Scientist: A tryptophan on a strand marks this site on ThiS, a bacterial thiamine biosynthesis protein.

The target sequence is: MPTATIKLYSVLAQHLPPGAEKNTAPLQIDAATTVGGLIGSLNLPPQHCHLVLLNGVFVPPDARGSTPVRDGDALAIWPPVAGG

The starting 63-residue minibinder is: DAVEEIAELLSDLAMGDNSAASKLKKLIKTSNVPKSTLRRLFKFFLPGSKNAKIIEKIFKSIQ

A model of the two together, with the target as the first chain:
């Protein structure tokens, strides 16, 4: 079953799915899954998705809806430092 | 790749964890992360940082 690793930091960590360890959890994905789709399905506030790395590569806001997430990928998301 | 690890340490330092500073400096020194990537990471974590001066100093020390 295809899975990606999601890492959510600071205030975003409250949105981690079941099975999370520290800031990291596995997430089931499919062939249609995108970075933007995961942000939506995890109910992450878009304003808090400040830094997004897919396998260590920056994913800017305008690319998130078209950037696929594949089996074995690691997606890491940080909010702005101020948190707010 | 060390990009994510550097981001984690920068985040810790920005949130006030001073112990991340030495780990961050060591990782930057031993990694092959391009300076352009480091500049982008520093820009993401510097605004609002509790350790902005320390972060700036670290970035300058690796130039």
């Amino acid at each position: 079953m295809p899975t990606a690793t999601i890492k959510l930091y600071s205030v975003l960590a409250q949105h981690l799915p079941p099975g999370a360890e520290k800031n990291t959890a596995p997430l089931q994905i499919d062939a249609a899954t995108t970075v933007g789709g995961l942000i939506g399905s995890l109910n992450l506030p878009p304003q808090h998705c400040h830094l997004v790395l897919l396998n260590g590569v920056f994913v800017p806001p305008d690319a998130r809806g078209s950037t696929p997430v594949r089996d074995g990928d690691a997606l890491a998301i940080w909010p702005p430092v101020a948190g707010g | 790749d060390a990009v994510e690890e550097i981001a984690e340490l920068l985040s810790d330092l920005a949130m006030g964890d001073n112990s991340a500073a030495s780990k961050l400096k060591k990782l930057i020194k031993t990694s092959n992360v391009p300076k352009s990537t480091l500049r982008r990471l520093f820009k993401f974590f510097l605004p609002g940082s509790k350790n902005a001066k320390i972060i700036e100093k670290i970035f300058k020390s690796i130039q």

How do they meet?

Colleague: Binder helix 1 lies across that tryptophan, the target's W78, and the nearby K7 and Y9. Helix 3 covers target H50, L51 and F58. All structures and binding effects here are computed, so they are plausible guesses rather than measurements.

Scientist: Binder V3 rests on target L53 and G56, and binder L41 on target F58. Would V3A with L41V make the binder better?

Colleague: Probably not; it looks worse, so the start remains our baseline. A3 keeps only target G56, V41 shifts to target L51, and binder T37 leaves F58. The shorter side chains probably cover this hydrophobic surface less fully.

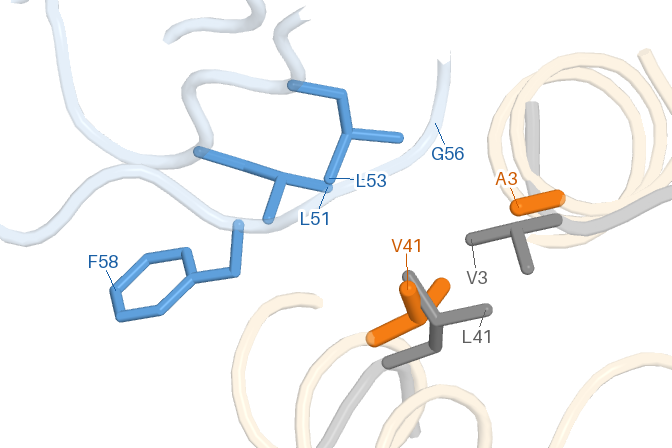
V3A and L41V, with old side chains gray, new ones orange, and target L51, L53, G56 and F58 blue. These views use one predicted model apiece and draw its polar contacts as dashes; the text counts only contacts that most of the models share.

Scientist: Besides V3's contacts, binder E8 hydrogen-bonds to target Y9, and binder F45 lies against target L51, W78 and V81. Does combining V3I, E8D and F45I help or hurt?

Colleague: It is predicted to hurt badly. The mutant cannot be placed reliably on the target, so there are no contacts to explain why.

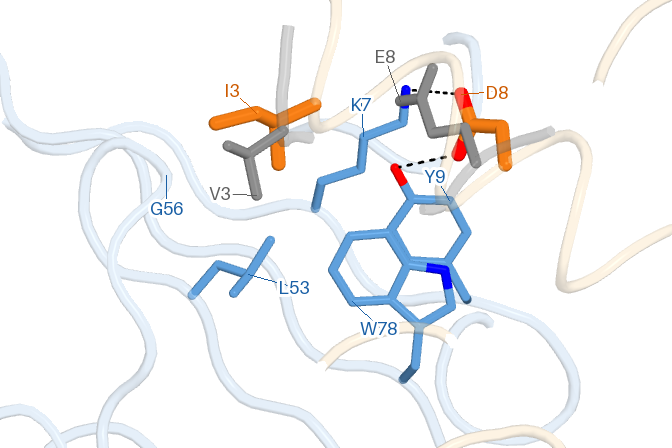
E8D and V3I near target Y9, L53 and G56.

Scientist: Binder S11 grazes target W78, and binder R40 leans on target F58. Does the S11F, R40M mutant bind less well than the baseline?

Colleague: No, it is predicted to bind better, and becomes the baseline. F11 meets target S10, W78, P79 and V81, while M40 keeps F58. Binder M15 gains target V81, and binder L41 moves from target F58 to L51. The new ring plausibly buries surface that serine left open, though either edit could contribute.

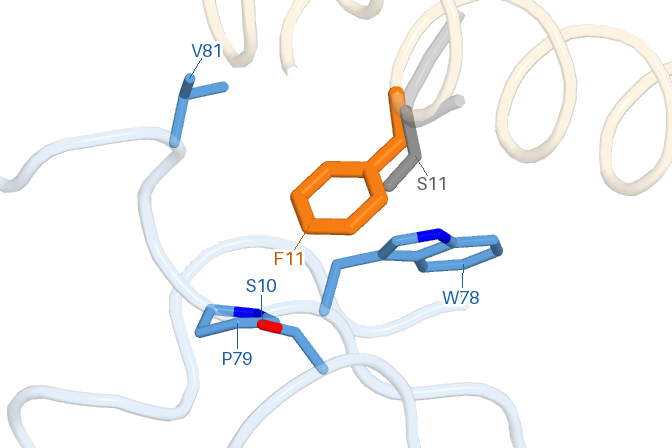
S11F with target S10, W78, P79 and V81.

Scientist: So F11 covers the tryptophan. Binder D1 hydrogen-bonds to target G56's backbone, while binder E4 touches target A76 and forms a salt bridge with K7. Would D1Q, E4L and F11V improve things?

Colleague: Probably not; they look far worse. Q1 loses the hydrogen bond, L4 turns to target W78, and V11 hardly reaches it. Binder E8 takes over the salt bridge, which apparently cannot offset the losses.

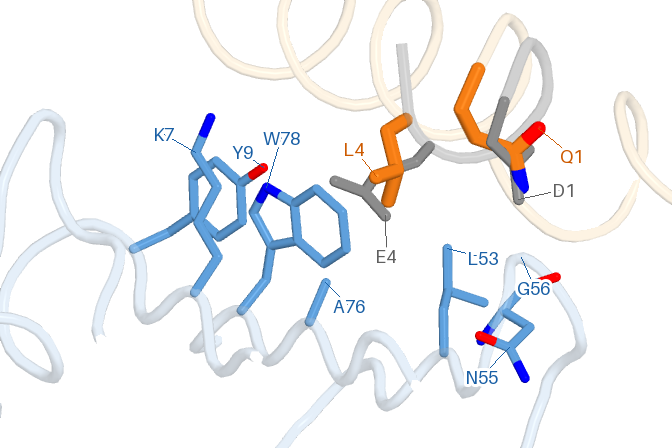
E4L and D1Q near target K7, G56, A76 and W78.

Scientist: Binder G48 skims target V81 and A82, with F11 on the tryptophan and M40 on target F58. Do F11S, M40K and G48Y help or hurt?

Colleague: They hurt greatly in the prediction. All three new side chains only brush the target, and binder M15 leaves V81. Lost nonpolar packing is the likely cause.

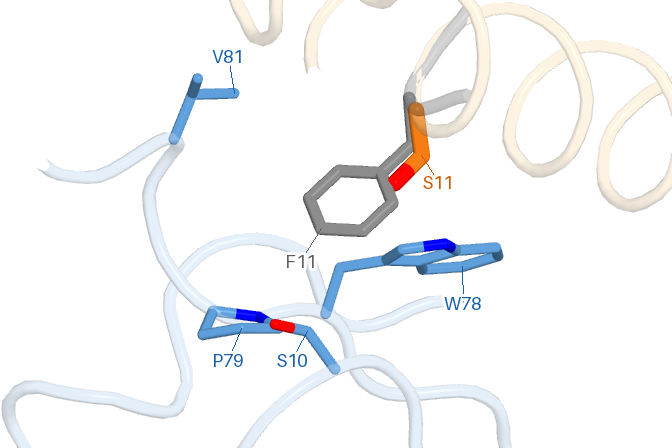
F11S with target S10, W78, P79 and V81.

Scientist: Binder F44 sits against target H50, L51 and F58, its backbone hydrogen-bonded to H50. If the salt-bridging E4 and tryptophan-covering F11 also change, does the E4K, F11L, F44Y mutant bind less well?

Colleague: Yes, far less well, as modelled. Y44 preserves its contacts, but K4 trades the salt bridge for target W78, and L11 meets only target Y9 and W78. I suspect the positive charge near target K7 and the loss of F11's ring.

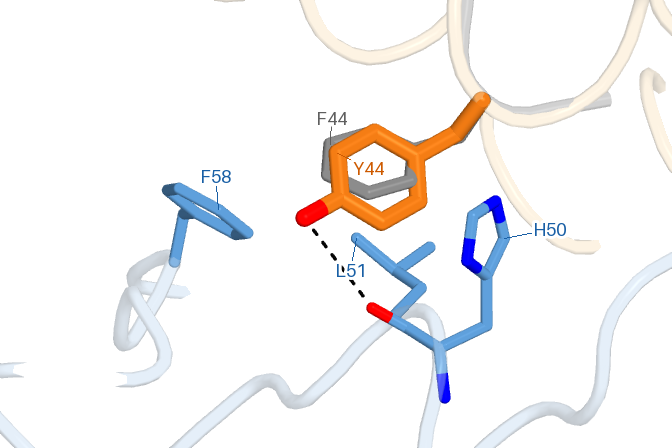
F44Y beside target H50, L51 and F58.

Scientist: Binder V3 now touches target G56, L41 touches target L51, and F44 spans the H50 patch. Would V3I, L41F and F44Y make the binder better?

Colleague: Probably not; it looks unchanged, and the baseline stays. I3 and Y44 keep the same partners and F41 adds target L53, while binder E4 loses some packing. Larger side chains seem tolerated here, at least together.

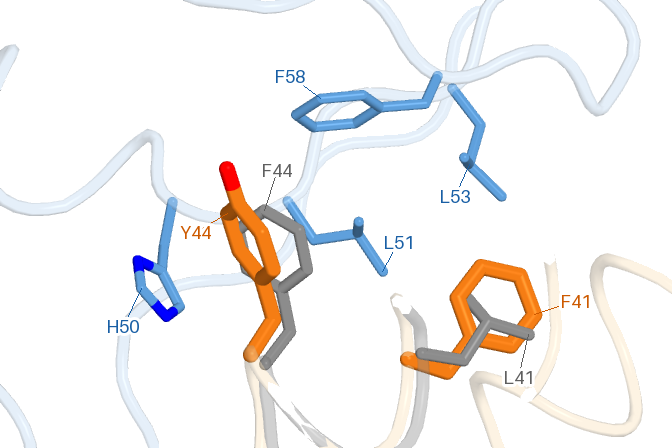
F44Y and L41F with target H50, L51, L53 and F58.

Scientist: Unlike F44 on that patch, binder I55 in helix 4 has no lasting target contact. Does F44M with I55L help or hurt?

Colleague: Neither, by prediction, so they are not kept. M44 retains the backbone bond and all of F44's partners, suggesting that a flexible hydrophobic chain can replace the ring.

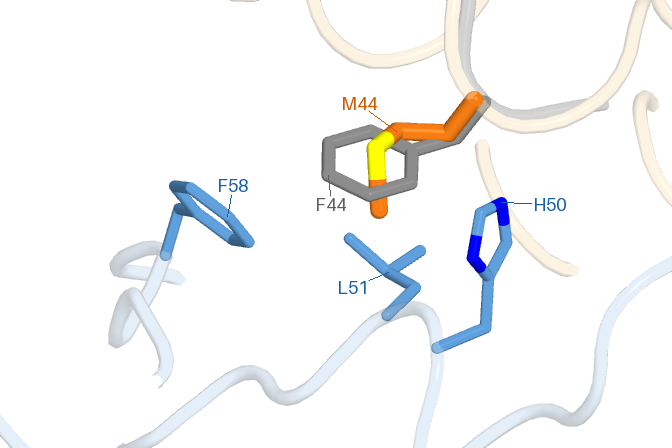
F44M beside target H50, L51 and F58.

Scientist: Binder A7 rests on target W78. Changing it along with F44 on the H50 patch, does the A7V, F44Q mutant bind less well?

Colleague: Yes, predicted binding is much weaker. V7 adds target L51. Q44 gains a hydrogen bond to target H50 but loses the packing there and on L51 and F58. A polar amide probably suits that patch poorly, although valine could also crowd the interface.

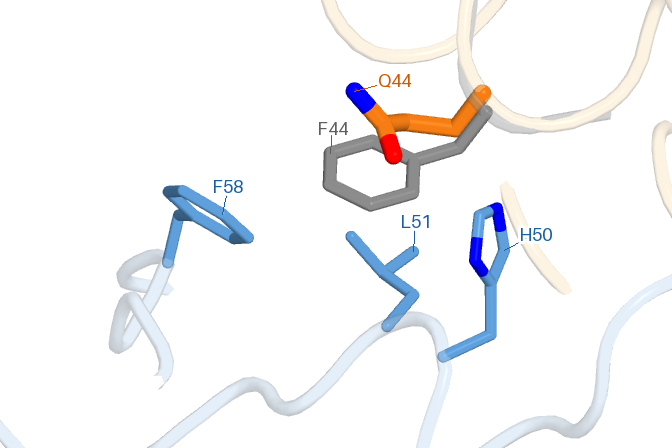
F44Q beside target H50, L51 and F58.

Scientist: Return to binder F11 on target W78, M40 on target F58, and G48 near target V81. Would F11S, M40K and G48P be an improvement?

Colleague: Probably not; the mutant looks far worse. S11 hydrogen-bonds to W78, K40 still touches F58, and P48 grazes V81. That hydrogen bond seems a poor substitute for the ring's broad coverage.

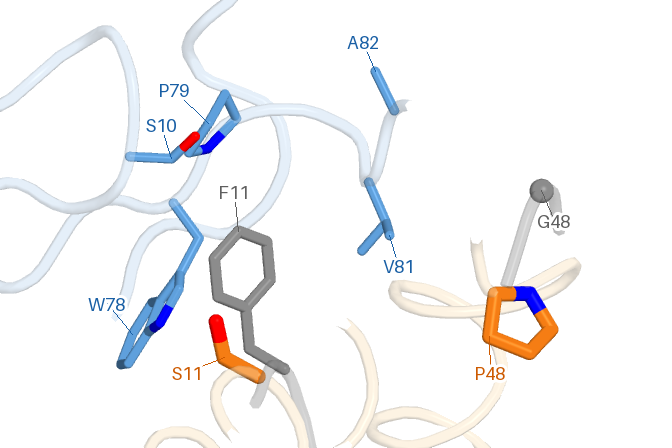
F11S and G48P near target W78, P79, V81 and A82.

Scientist: Binder A21 in helix 2 and N32 in a loop have no regular target partners, whereas F44 has the H50 patch. Do A21E, N32G and F44M help or hurt?

Colleague: They are predicted to help, and all enter the baseline. M44 holds the same contacts, binder M40 gains target L51, and binder F45 gains target H50. Since F44M made no difference alongside I55L, the other edits may matter, but the contacts don't show how.

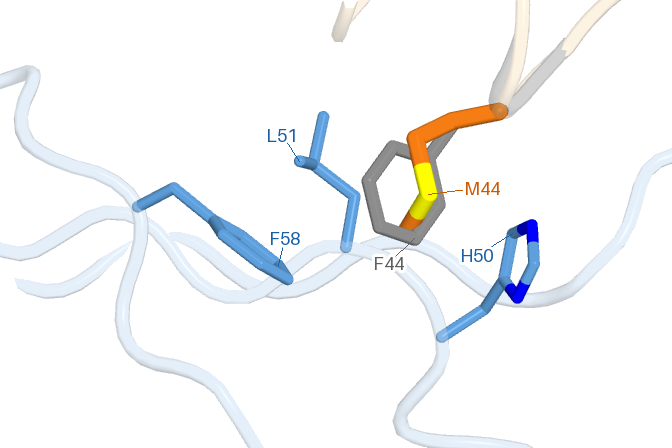
F44M with target H50, L51 and F58.

Scientist: Binder E4 still pairs with target K7 and touches A76; binder L46 and I55 make no persistent contact. Does the E4F, L46M, I55L mutant bind less well?

Colleague: No, it is expected to bind better, and becomes the baseline. F4 spreads over target K7, L53, N55, G56, A74 and A76, while M46 and L55 stay off the interface. Burying that surface plausibly outweighs an exposed salt bridge, though E4F is not isolated.

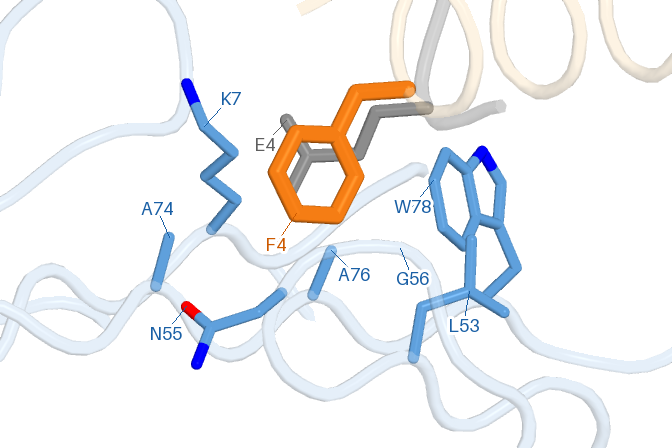
E4F among target K7, L53, N55, G56, A74 and A76.

Scientist: With F4 in that patch, binder E8 on target Y9 and L41 on target L51, would F4H, E8Q and L41K make the binder better?

Colleague: Probably not; it looks far worse, and no dependable bound arrangement emerges. Making two hydrophobic contacts polar may be costly, but that is only a chemical guess.

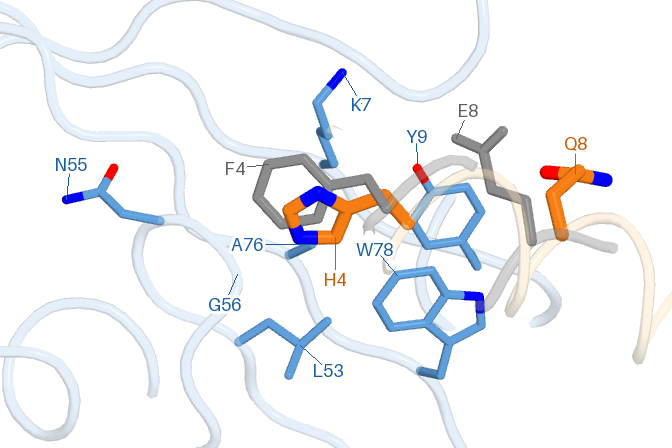
F4H and E8Q, overlaid on the baseline's pose, near target K7, Y9, L53 and A76.

Scientist: Binder A14 touches target V81, which binder P47 just brushes, and F45 meets target H50, L51, W78 and V81. Do A14V, F45L and P47I help or hurt?

Colleague: They hurt severely, as computed. V14 and I47 keep similar contacts, but L45 retains only L51, and binder M15 leaves V81. Leucine probably cannot bridge the site as phenylalanine does.

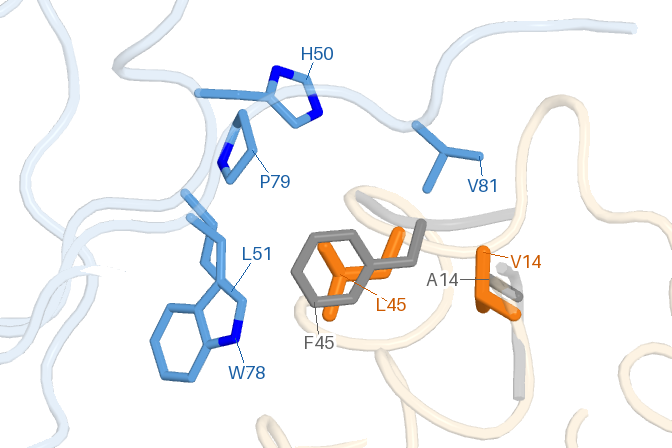
F45L and A14V with target H50, L51, W78 and V81.

Scientist: Binder E8 hydrogen-bonds to target Y9, and M44 covers the H50 patch. Does the E8R, M44G mutant bind less well?

Colleague: Yes, far less well in the prediction. R8 touches Y9 without the hydrogen bond, and G44 keeps only the backbone bond to H50. Either loss could matter, and glycine may also loosen helix 3.

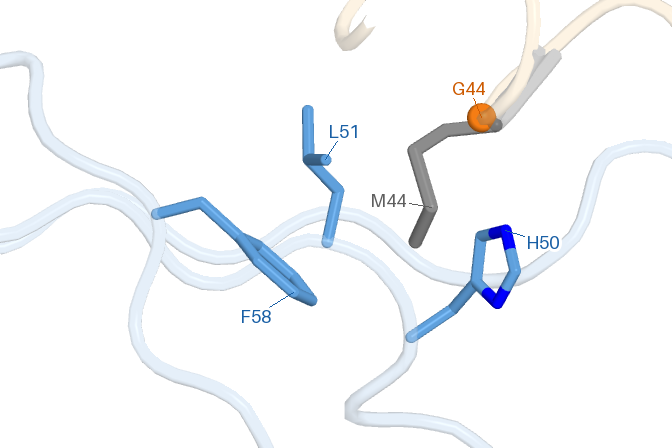
M44G beside target H50, L51 and F58.

Scientist: Binder F4 and F11 cover the surfaces around target A76 and W78. Would F4E with F11E improve the binder?

Colleague: Probably not; it looks much worse. E4 regains the salt bridge to target K7 and hydrogen-bonds to Y9, while E11 hydrogen-bonds to target W78. These polar links apparently fail to repay the lost aromatic packing.

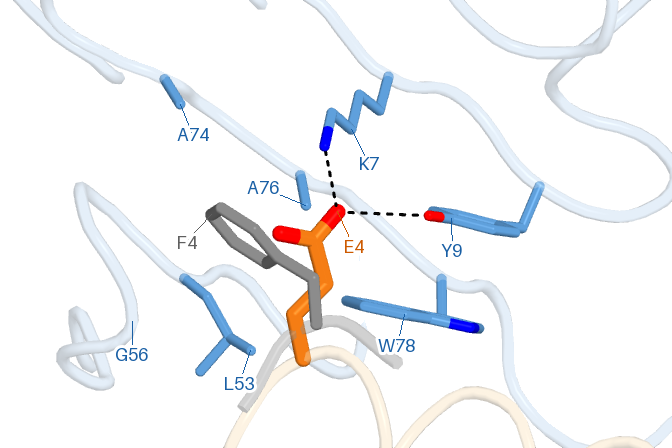
F4E near target K7, Y9, A76 and W78.

Scientist: Alongside F4's patch, binder M15 touches target V81 and M40 touches target F58. Do F4Y, M15L and M40L help or hurt?

Colleague: They are expected to hurt a lot. Y4 hydrogen-bonds to target G56's backbone and gains W78, but stops packing against K7, N55 and A74. L15 loses V81, while L40 keeps F58. The hydroxyl may displace the ring, and leucine may lack the reach at 15.

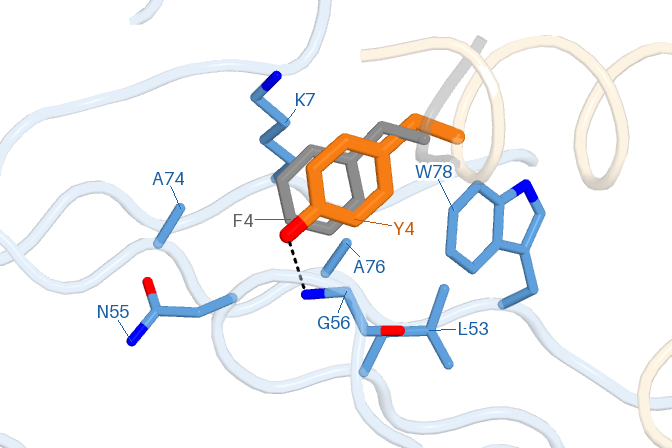
F4Y among target K7, L53, G56, A76 and W78.

Scientist: Binder D1 now only skims target N55 and G56, with F11 still on the tryptophan and M40 on target F58. Does the D1S, F11S, M40K mutant bind less well?

Colleague: Yes, modelled binding falls sharply. S1 stays marginal and K40 keeps F58, but S11 scarcely reaches W78 and binder M15 leaves V81. The missing ring is my suspect, although F11S always comes with M40K.

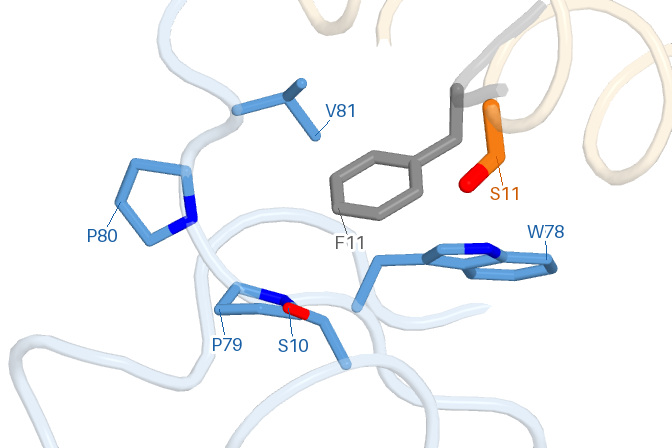
F11S with target S10, W78, P79, P80 and V81.

Scientist: Binder V3 touches target G56, and E8 hydrogen-bonds to target Y9. Would V3A with E8F make the binder better?

Colleague: Probably not; it looks far worse. Both keep their partners, but F8 cannot make the hydrogen bond, and binder F45 leaves target H50. Position 8 may need an acceptor, though V3A also appears in an earlier unfavorable mutant.

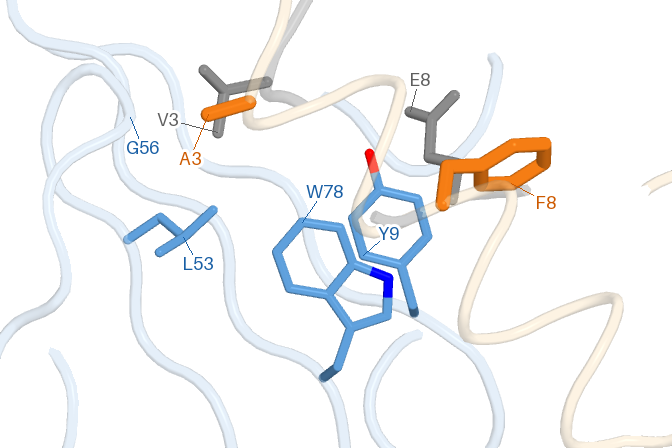
E8F and V3A near target Y9, L53, G56 and W78.

Scientist: Which design comes out best overall?

Colleague: The one carrying E4F, S11F, A21E, N32G, R40M, F44M, L46M and I55L. It is predicted to be far better than the start, with a confidently modelled interface.

Its sequence is: DAVFEIAELLFDLAMGDNSAESKLKKLIKTSGVPKSTLRMLFKMFMPGSKNAKILEKIFKSIQ

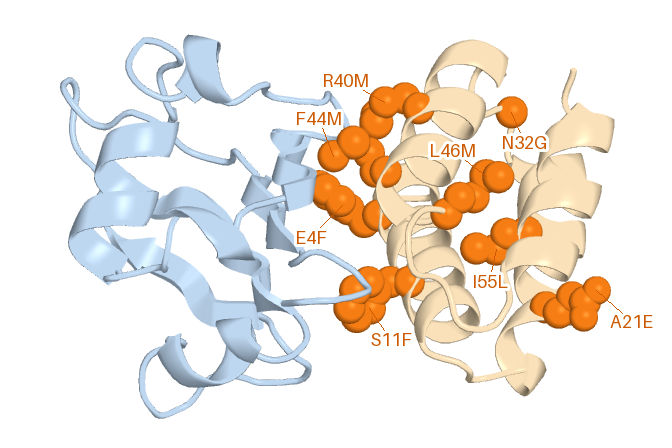
The final complex, with the target pale blue, the binder pale orange, and side chains changed from the start as orange spheres.

Scientist: So what does this target want from a binder?

Colleague: The predictions favor broad hydrophobic coverage, though grouped edits leave individual roles uncertain. Phenylalanines carry the interface: binder F4 on the target's L53 and A76 patch, F11 across target W78, P79 and V81, and F45 bridging target H50, L51, W78 and V81. Binder position 44 suits a sizeable, mostly nonpolar side chain, whether methionine, phenylalanine or tyrosine. The favored design also has methionines at 15 and 40 for target V81 and F58, a hydrophobic residue at 41, and glutamate at 8 to hydrogen-bond with target Y9.

The predictions argue against shrinking those phenylalanines or making them polar, putting glutamine or glycine at 44, and giving up E8's hydrogen bond. Above all, they disfavor trading broad packing for a new hydrogen bond or salt bridge.